Substitutions in a nanobody modelled against a DUF3876 domain-containing protein

The target was a DUF3876 domain-containing protein from Bacteroidales.

Target sequence: MFSKFNITDSCSTSTDFSMREITGRWVSREGAPAIRIYRNISRKKGGIRLSLTYNNPLEVCDCTVYNVFGLHYIELYERIEITYDREQEVLHLSAFGEYVRQED

Starting nanobody, numbered sequentially along the chain: AVQLQASGGGFVQPGGSLRLSCAASGFSVSDNDMGWFRQAPGKEREFVSAINWERGRTYYADSVKGRFTISRDNSKNTVYLQMNSLRAEDTATYYCAALRFDDRTDDYYYYWGQGTQVTVSS

The two are predicted to dock like this:
């Protein structure tokens, strides 16, 4: 189900967020794989990427972050929806739970 | 210049059908997510349907699922909305939209066409 869309501003919906707000490195509070959200400037389409780092064994999976009119998700074994709580800086992935930004 | 031209609206009886068209210029519909929105007088614009650029996966608001079908014709750079089993509550101005990524801001932007009026009269 899609969120309500704001017609007056591409970045301004009641629950939406911009891609720039979520780029960076994120660590799970629940033991899920660490993620990095980044831009690949060399591609025509699918330029916002998400990589997951699994341990035991070490494996990195890279996938496209889709934004279909405010519905943000990746496709792995299933559609994993992405939401962002700007006030607490918490990223939520439906299959992996909550993530907090990794400090450098 | 990016432009979207929606057409195909009109008057129709409840239970009837209409097909809306959205011709795009300045970009390819196969490279961008395309969607339909609608707005009734005094209400906020609401999502109706979308089609994903990569594999053409389709999305529908619950209120239209099973009755409306979005499709695209890449050779004509056009997106369609087939509306069946129309109801009075489907009366609205329908807008075509594109969601396009901007490399300068690392974000997506909405591009809107002019609306086309659909009136379902009892």
């Amino acid at each position: 189900m899609f969120s309500k869309f704001n017609i007056t501003d591409s970045c301004s919906t009641s629950t939406d967020f911009s891609m720039r707000e979520i780029t960076g490195r994120w660590v799970s509070r629940e033991g899920a794989p660490a993620i990095r959200i980044y831009r690949n400037i060399s591609r025509k389409k699918g330029g916002i990427r998400l990589s997951l780092t699994y341990n035991n064994p070490l494996e990195v999976c890279d996938c496209t972050v889709y934004n279909v009119f405010g519905l943000h998700y990746i496709e792995l074994y299933e559609r994993i929806e992405i939401t962002y709580d700007r006030e607490q800086e918490v990223l939520h992935l439906s299959a992996f739970g909550e993530y907090v930004r990794q400090e450098d | 210049a990016v432009q979207l031209q929606a057409s195909g609206g009109g008057f129709v009886q409840p239970g009837g059908s209409l097909r809306l068209s959205c011709a795009a210029s300045g970009f390819s519909v196969s490279d961008n997510d395309m969607g339909w929105f609608r707005q009734a007088p005094g209400k906020e614009r609401e999502f109706v349907s979308a089609i994903n650029w990569e594999r053409g996966r389709t999305y529908y608001a619950d209120s239209v699922k099973g009755r409306f079908t979005i499709s695209r014709d890449n050779s004509k750079n056009t997106v369609y909305l087939q509306m069946n089993s129309l109801r009075a509550e489907d009366t609205a101005t329908y807008y075509c939209a594109a969601l396009r990524f901007d490399d300068r801001t690392d974000d997506y932007y909405y591009y809107w066409g002019q609306g086309t009026q659909v009136t379902v009269s009892s």

All structures and effects reported here were predicted computationally, and none was measured.

The first variant carried R57Q in CDR2, where the binder's arginine formed a salt bridge with target E75 but lay near the like charge of target R79. The substitution could be called neutral for predicted binding, and the starting design remained the incumbent. Q57 made no consistent contact, so the loss of an attraction may have been offset by relief of a repulsion.

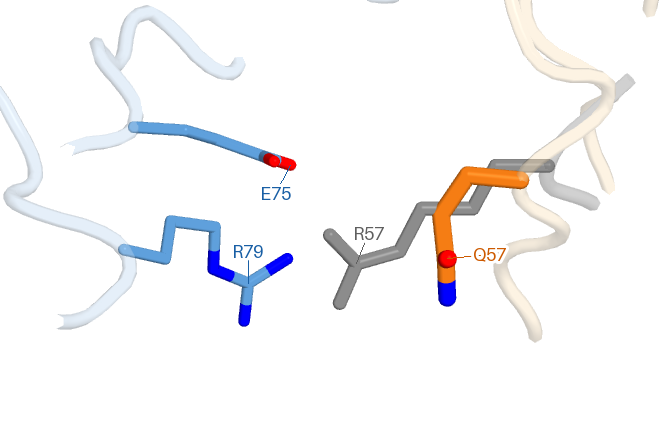
R57Q with target E75 and R79, showing the old side chain in gray, the new one in orange and target residues in blue. In every panel, a dashed line is a polar contact in that particular model; some don't hold up in repeat predictions, and the text doesn't count them.

R104P and Y109N were combined in CDR3, where R104 grazed target R20 and Y109 had no regular partner. On the computed evidence, the pair was a loss for binding and was discarded. The nanobody could not be placed reliably. Proline may have constrained the loop unfavorably, but neither substitution was tested alone.

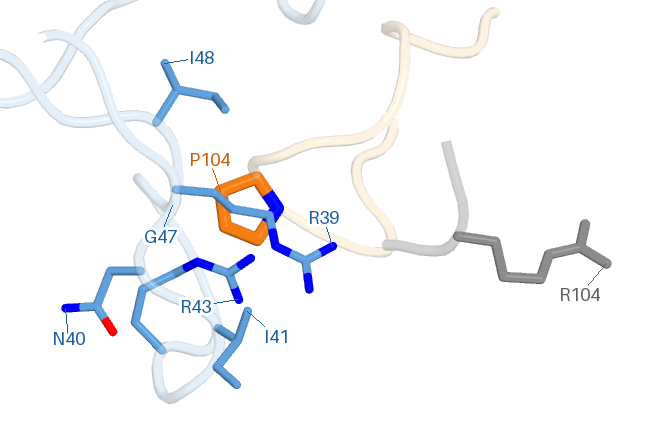
R104P, superimposed on the incumbent's pose, with target R39, N40, I41, R43, G47 and I48.

W53Q and F101D replaced two aromatic residues: W53 in CDR2 lay against target K45 and G46, and F101 in CDR3 against target R39 and I48. Compared with the incumbent, the variant was predicted to have reduced affinity and was dropped. Its binding geometry was uncertain, possibly because smaller polar groups could not replace the broad ring surfaces.

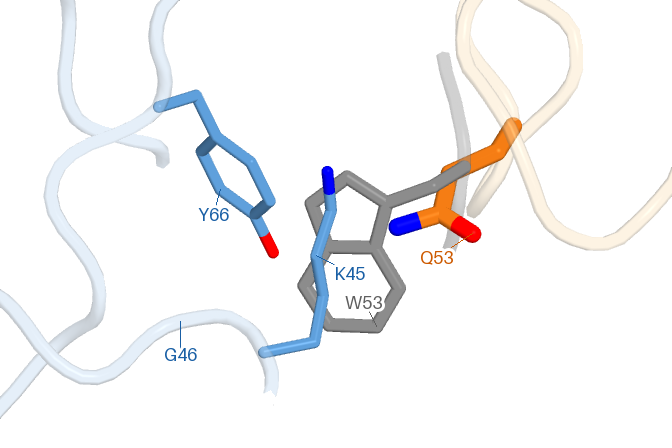
W53Q with target K45, G46 and Y66.

M34I in CDR1 was paired with T105Y in CDR3. M34 made slight contact with target F69, and T105 had a backbone hydrogen bond to target R20. Per the model, the pair probably lowered affinity, and it was not kept. No dependable complex emerged to show which substitution was responsible.

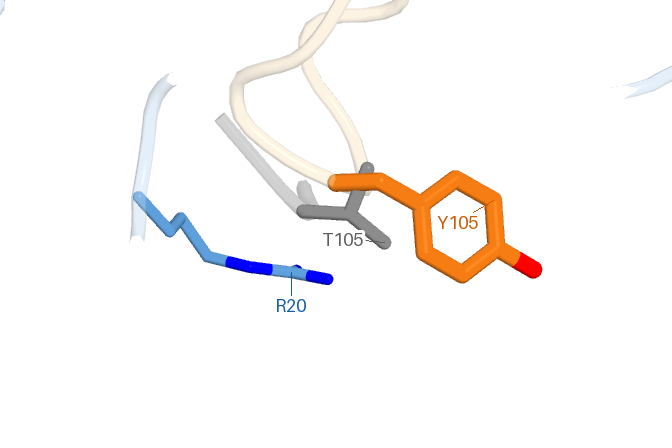
T105Y with target R20.

G35V and Y109W enlarged a CDR1 glycine bordering target F69 and a CDR3 tyrosine without stable contacts. The pair counted as a setback for predicted binding and was rejected. The pose was unresolved. Valine may have crowded the space around target F69, although the tryptophan could also have contributed.

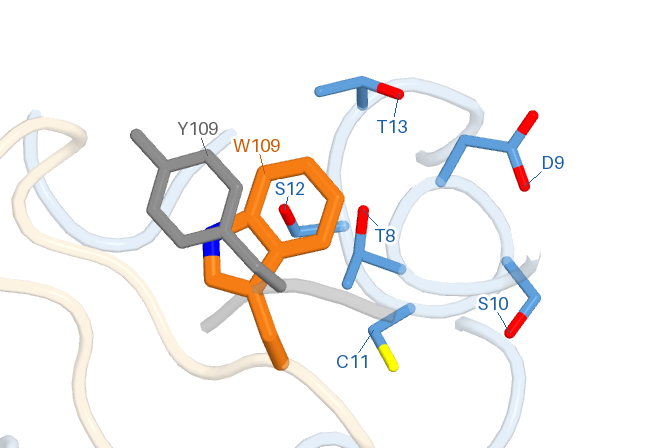
Y109W with the target segment from T8 to T13.

D103P altered a CDR3 aspartate that only brushed target R39. In the calculations this was immaterial to binding, and the incumbent stood. Proline made the same marginal contact, suggesting that neither the charge nor the backbone freedom of D103 mattered much in this background.

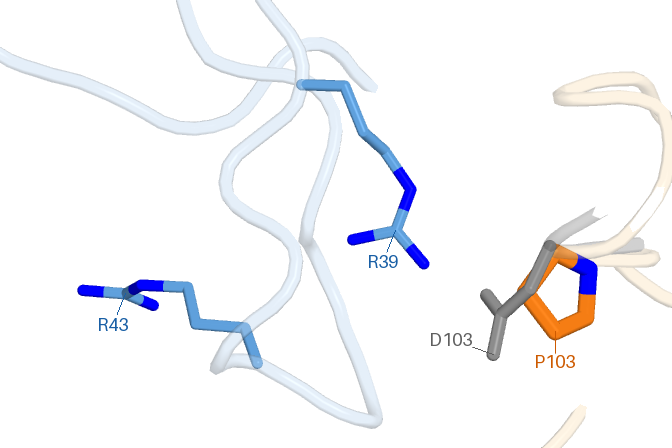
D103P with target R39 and R43.

E54D shortened a CDR2 side chain that rested against target Y66 and hydrogen-bonded to it. Relative to the incumbent, it was predicted to enhance affinity greatly, and the variant became the new incumbent. D54 kept both interactions, while binder W53 gained contact with target Y66 and binder Y110 with target S14. Removing one methylene plausibly drew the loop closer while preserving the carboxylate's bond.

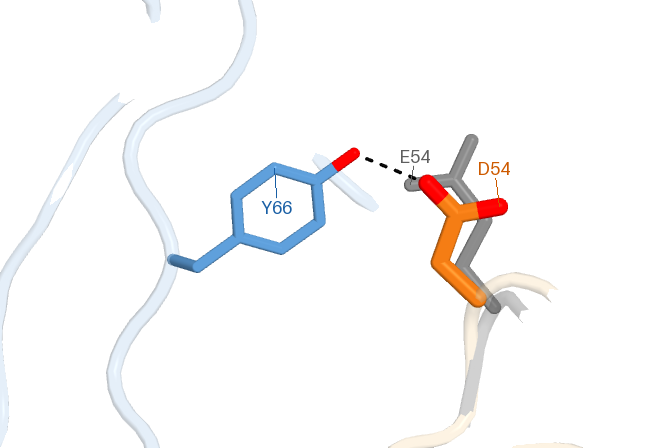
E54D with target Y66.

T105Y was next introduced alone into the E54D background, at the site of the backbone hydrogen bond to target R20. According to the model, it probably did not alter affinity, and it was not adopted. Y105 only skimmed R20, and binder W112 lost contact with target I7. Neither lost interaction therefore appeared essential.

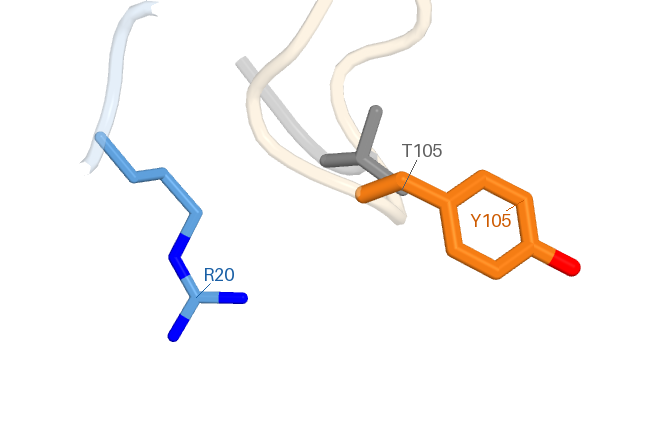
T105Y in the E54D background, with target R20.

Y59I and L99I were tested together. Y59 in CDR2 contacted target V68, L71 and Y73 and hydrogen-bonded to Y73, while L99 in CDR3 lay against target N67, V68 and F69. The pair amounted to a severe loss in predicted binding and was discarded. No reliable arrangement was obtained. Both sites faced the same target segment, which may accommodate β-branched isoleucine poorly at one or both.

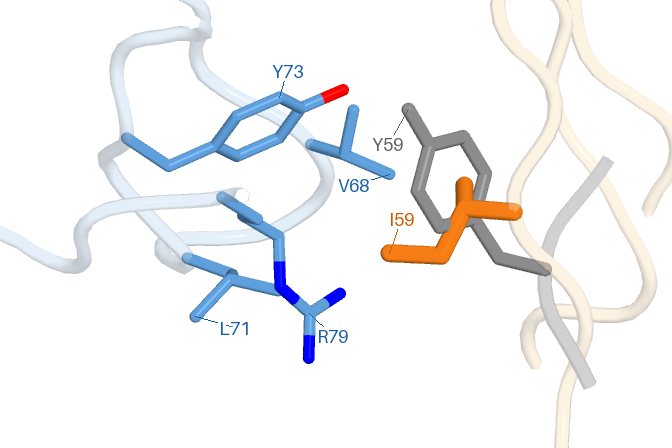
Y59I with target V68, L71, Y73 and R79.

A98W and F101K changed CDR3 residues that respectively grazed target F69 and rested on target R39 and I48. As computed, the combination was detrimental to binding and was not retained. W98 still scarcely reached F69, and K101 only brushed target G47. The pose shifted, and despite some new contacts, binder R57 lost its salt bridge to target E75 and binder R45 left target I7. Tryptophan's bulk or lysine's charge near target R39 could have caused the displacement.

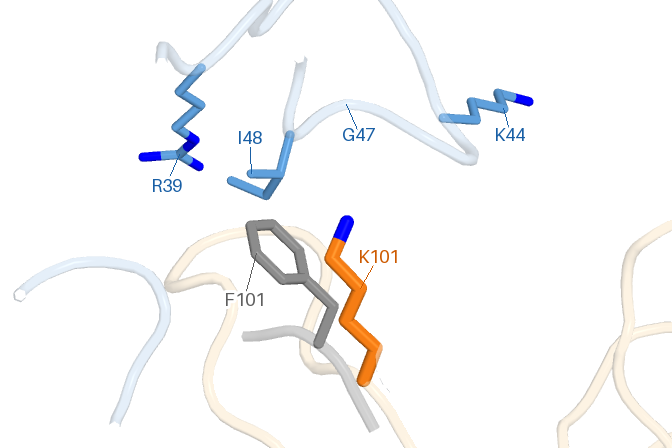
F101K with target R39, K44, G47 and I48.

D54Y placed an aromatic ring where the binder's aspartate touched and hydrogen-bonded to target Y66. Against the incumbent, it was predicted to reduce affinity sharply, and D54 was kept. The complex could not be modelled with confidence. Together with the glutamate result, this suggested a confined site suited to a short hydrogen-bond acceptor.

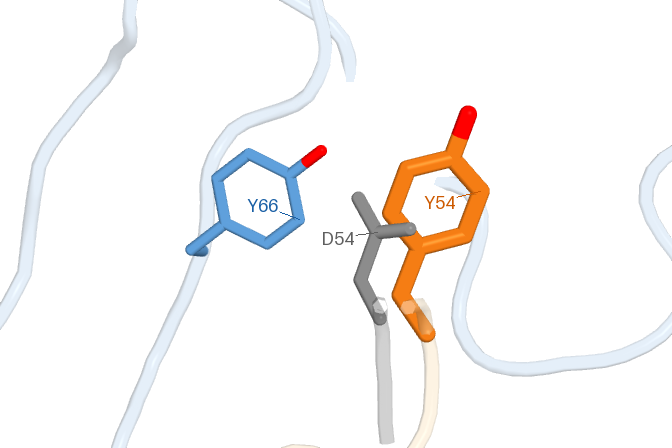
D54Y with target Y66.

L99Q was combined with T105Y. L99 lay against target N67, V68 and F69, and T105 made its backbone hydrogen bond to target R20. The model indicated that the pair probably raised affinity, and both substitutions entered the incumbent. Q99 stayed against N67 and F69 and hydrogen-bonded to their backbone, whereas Y105 only grazed R20. Binder Y110 gained a hydrogen bond to target N67, and binder D103 and D106 gained contact with target R39 and R20, respectively. Since T105Y alone had been neutral, L99Q was the likely source, its amide satisfying backbone groups that leucine could only cover.

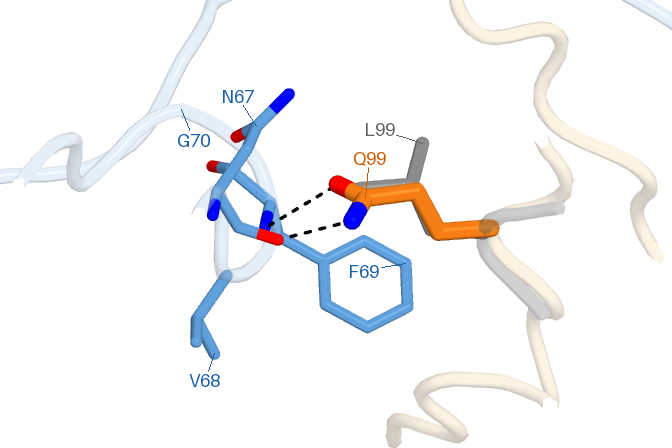
L99Q with target N67, V68, F69 and G70.

R104Y replaced a CDR3 arginine that had no persistent target contact in this incumbent. It could be classed as unfavorable for predicted binding and was dropped. Y104 also lacked a partner, so direct contacts did not explain the result. An indirect effect was possible, as binder F101 gained target K45 and G46, binder W53 lost G46, and binder D103 and D106 lost packing against target R39.

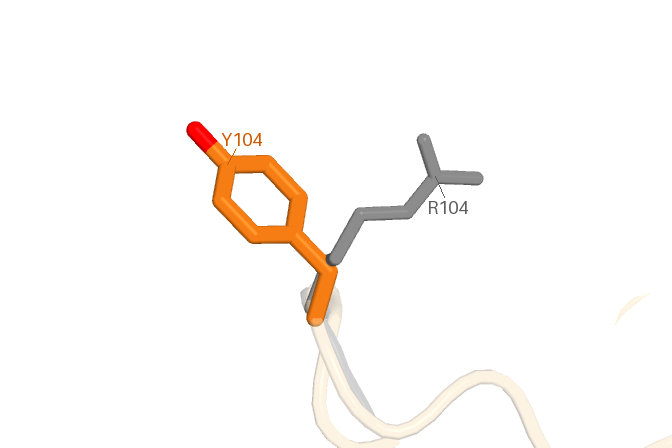
R104Y, with no target residue near enough to be drawn.

Y59F and Y110I altered two binder tyrosines. Y59 contacted target V68, L71 and Y73, hydrogen-bonding to Y73. Y110 in CDR3 touched target F5, S12, T13, S14 and F69, with a main-chain hydrogen bond to S12 and a further bond to target N67. The calculations made the pair inconsequential for binding, and the incumbent stood. F59 lost its hydrogen bond but kept its neighbors and added target R79, while I110 retained only the S12 bond and the F69 contact. Hydrophobic contact and backbone pairing apparently sufficed without the hydroxyls.

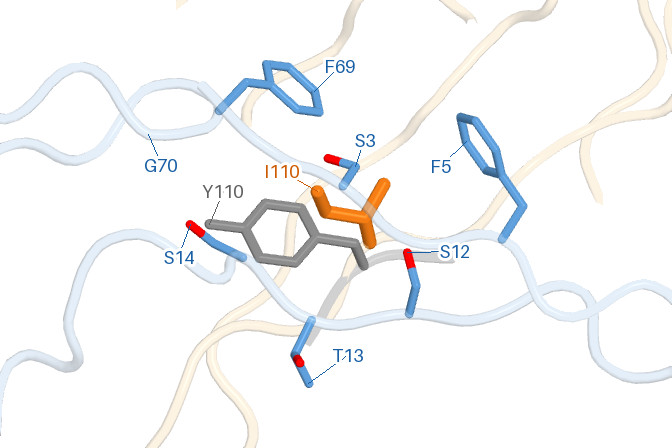
Y110I with target F5, S12, T13, S14 and F69 among its neighbors.

D106Y and Y109Q were paired in CDR3. D106 lay against target R20 and R39, forming a salt bridge with the latter, and Y109 now contacted target C11 and T13. Compared with the incumbent, the variant was predicted to preserve affinity and was not adopted. Y106 kept both neighbors and formed a main-chain hydrogen bond with R20, while Q109 only skimmed target C11 to T13. The new bond, and contact between binder F101 and target M19, may have compensated for the salt bridge.

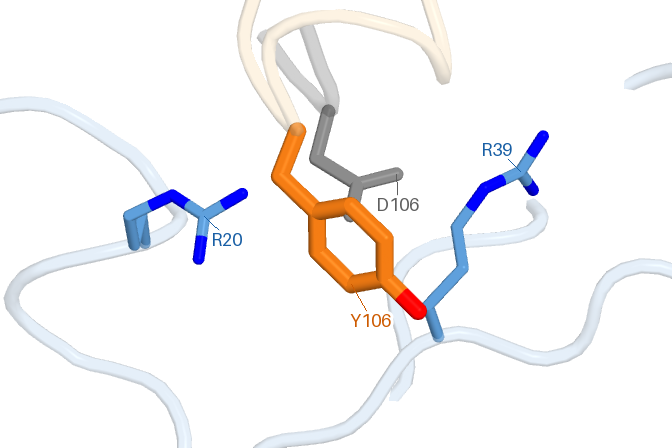
D106Y with target R20 and R39.

D33I in CDR1 was combined with Y109R. D33 lay at the fringe of target N67, V68 and F69, and Y109 rested on target C11 and T13. By the model's estimate, the pair probably increased affinity, and both substitutions were carried forward. I33 settled against V68 and F69, and R109 kept contact with C11. Packing was lost between binder Y59 and target L71, and between binder D103 and D106 and target R39. Replacing a carboxylate beside hydrophobic residues was a plausible explanation, although neither substitution was isolated.

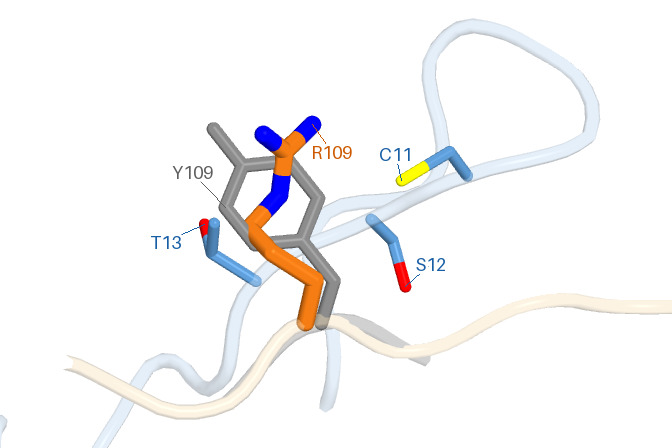
Y109R with target C11, S12 and T13.

The best design carried D33I, E54D, L99Q, T105Y and Y109R. Its interface was modelled with confidence, and its predicted binding was far better than that of the starting nanobody.

Final sequence: AVQLQASGGGFVQPGGSLRLSCAASGFSVSDNIMGWFRQAPGKEREFVSAINWDRGRTYYADSVKGRFTISRDNSKNTVYLQMNSLRAEDTATYYCAAQRFDDRYDDYRYYWGQGTQVTVSS

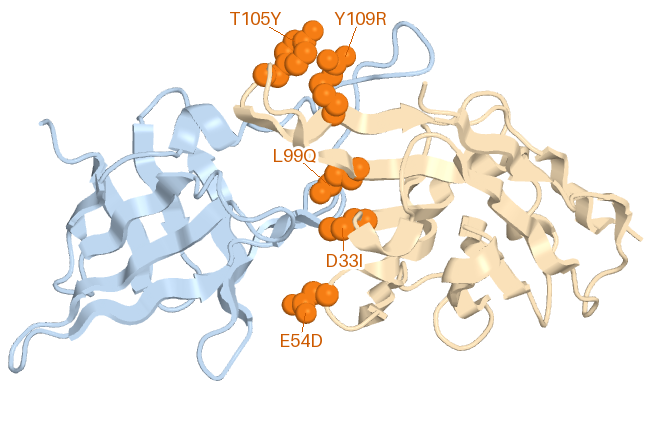
The final complex, with the target in pale blue, the binder in pale orange and side chains differing from the start as orange spheres.

Overall, the predictions favored a binder that closely complemented the target segment from Y66 to Y73. The clearest preferences were a short aspartate at binder position 54, hydrogen-bonded to target Y66, and a glutamine at position 99, bonded to the backbone of target N67 and F69. Around F69, binder I33, F37, A50, A97 and Y110 supplied a largely hydrophobic surface, with I33 favored only in a joint test with R109. Aromatic residues at binder positions 53, 59 and 101 covered flanking patches at target K45 and G46, V68 and Y73, and R39 and I48, respectively. Salt bridges surrounded this core, although those from binder positions 57 and 106 appeared replaceable.

The predictions disfavored a longer or bulkier side chain at binder position 54 and tyrosine at position 104. They also disfavored the paired substitutions that removed rings at 53, 59 or 101 or added bulk at 35 or 98, although the individual contributions in those variants remained unresolved.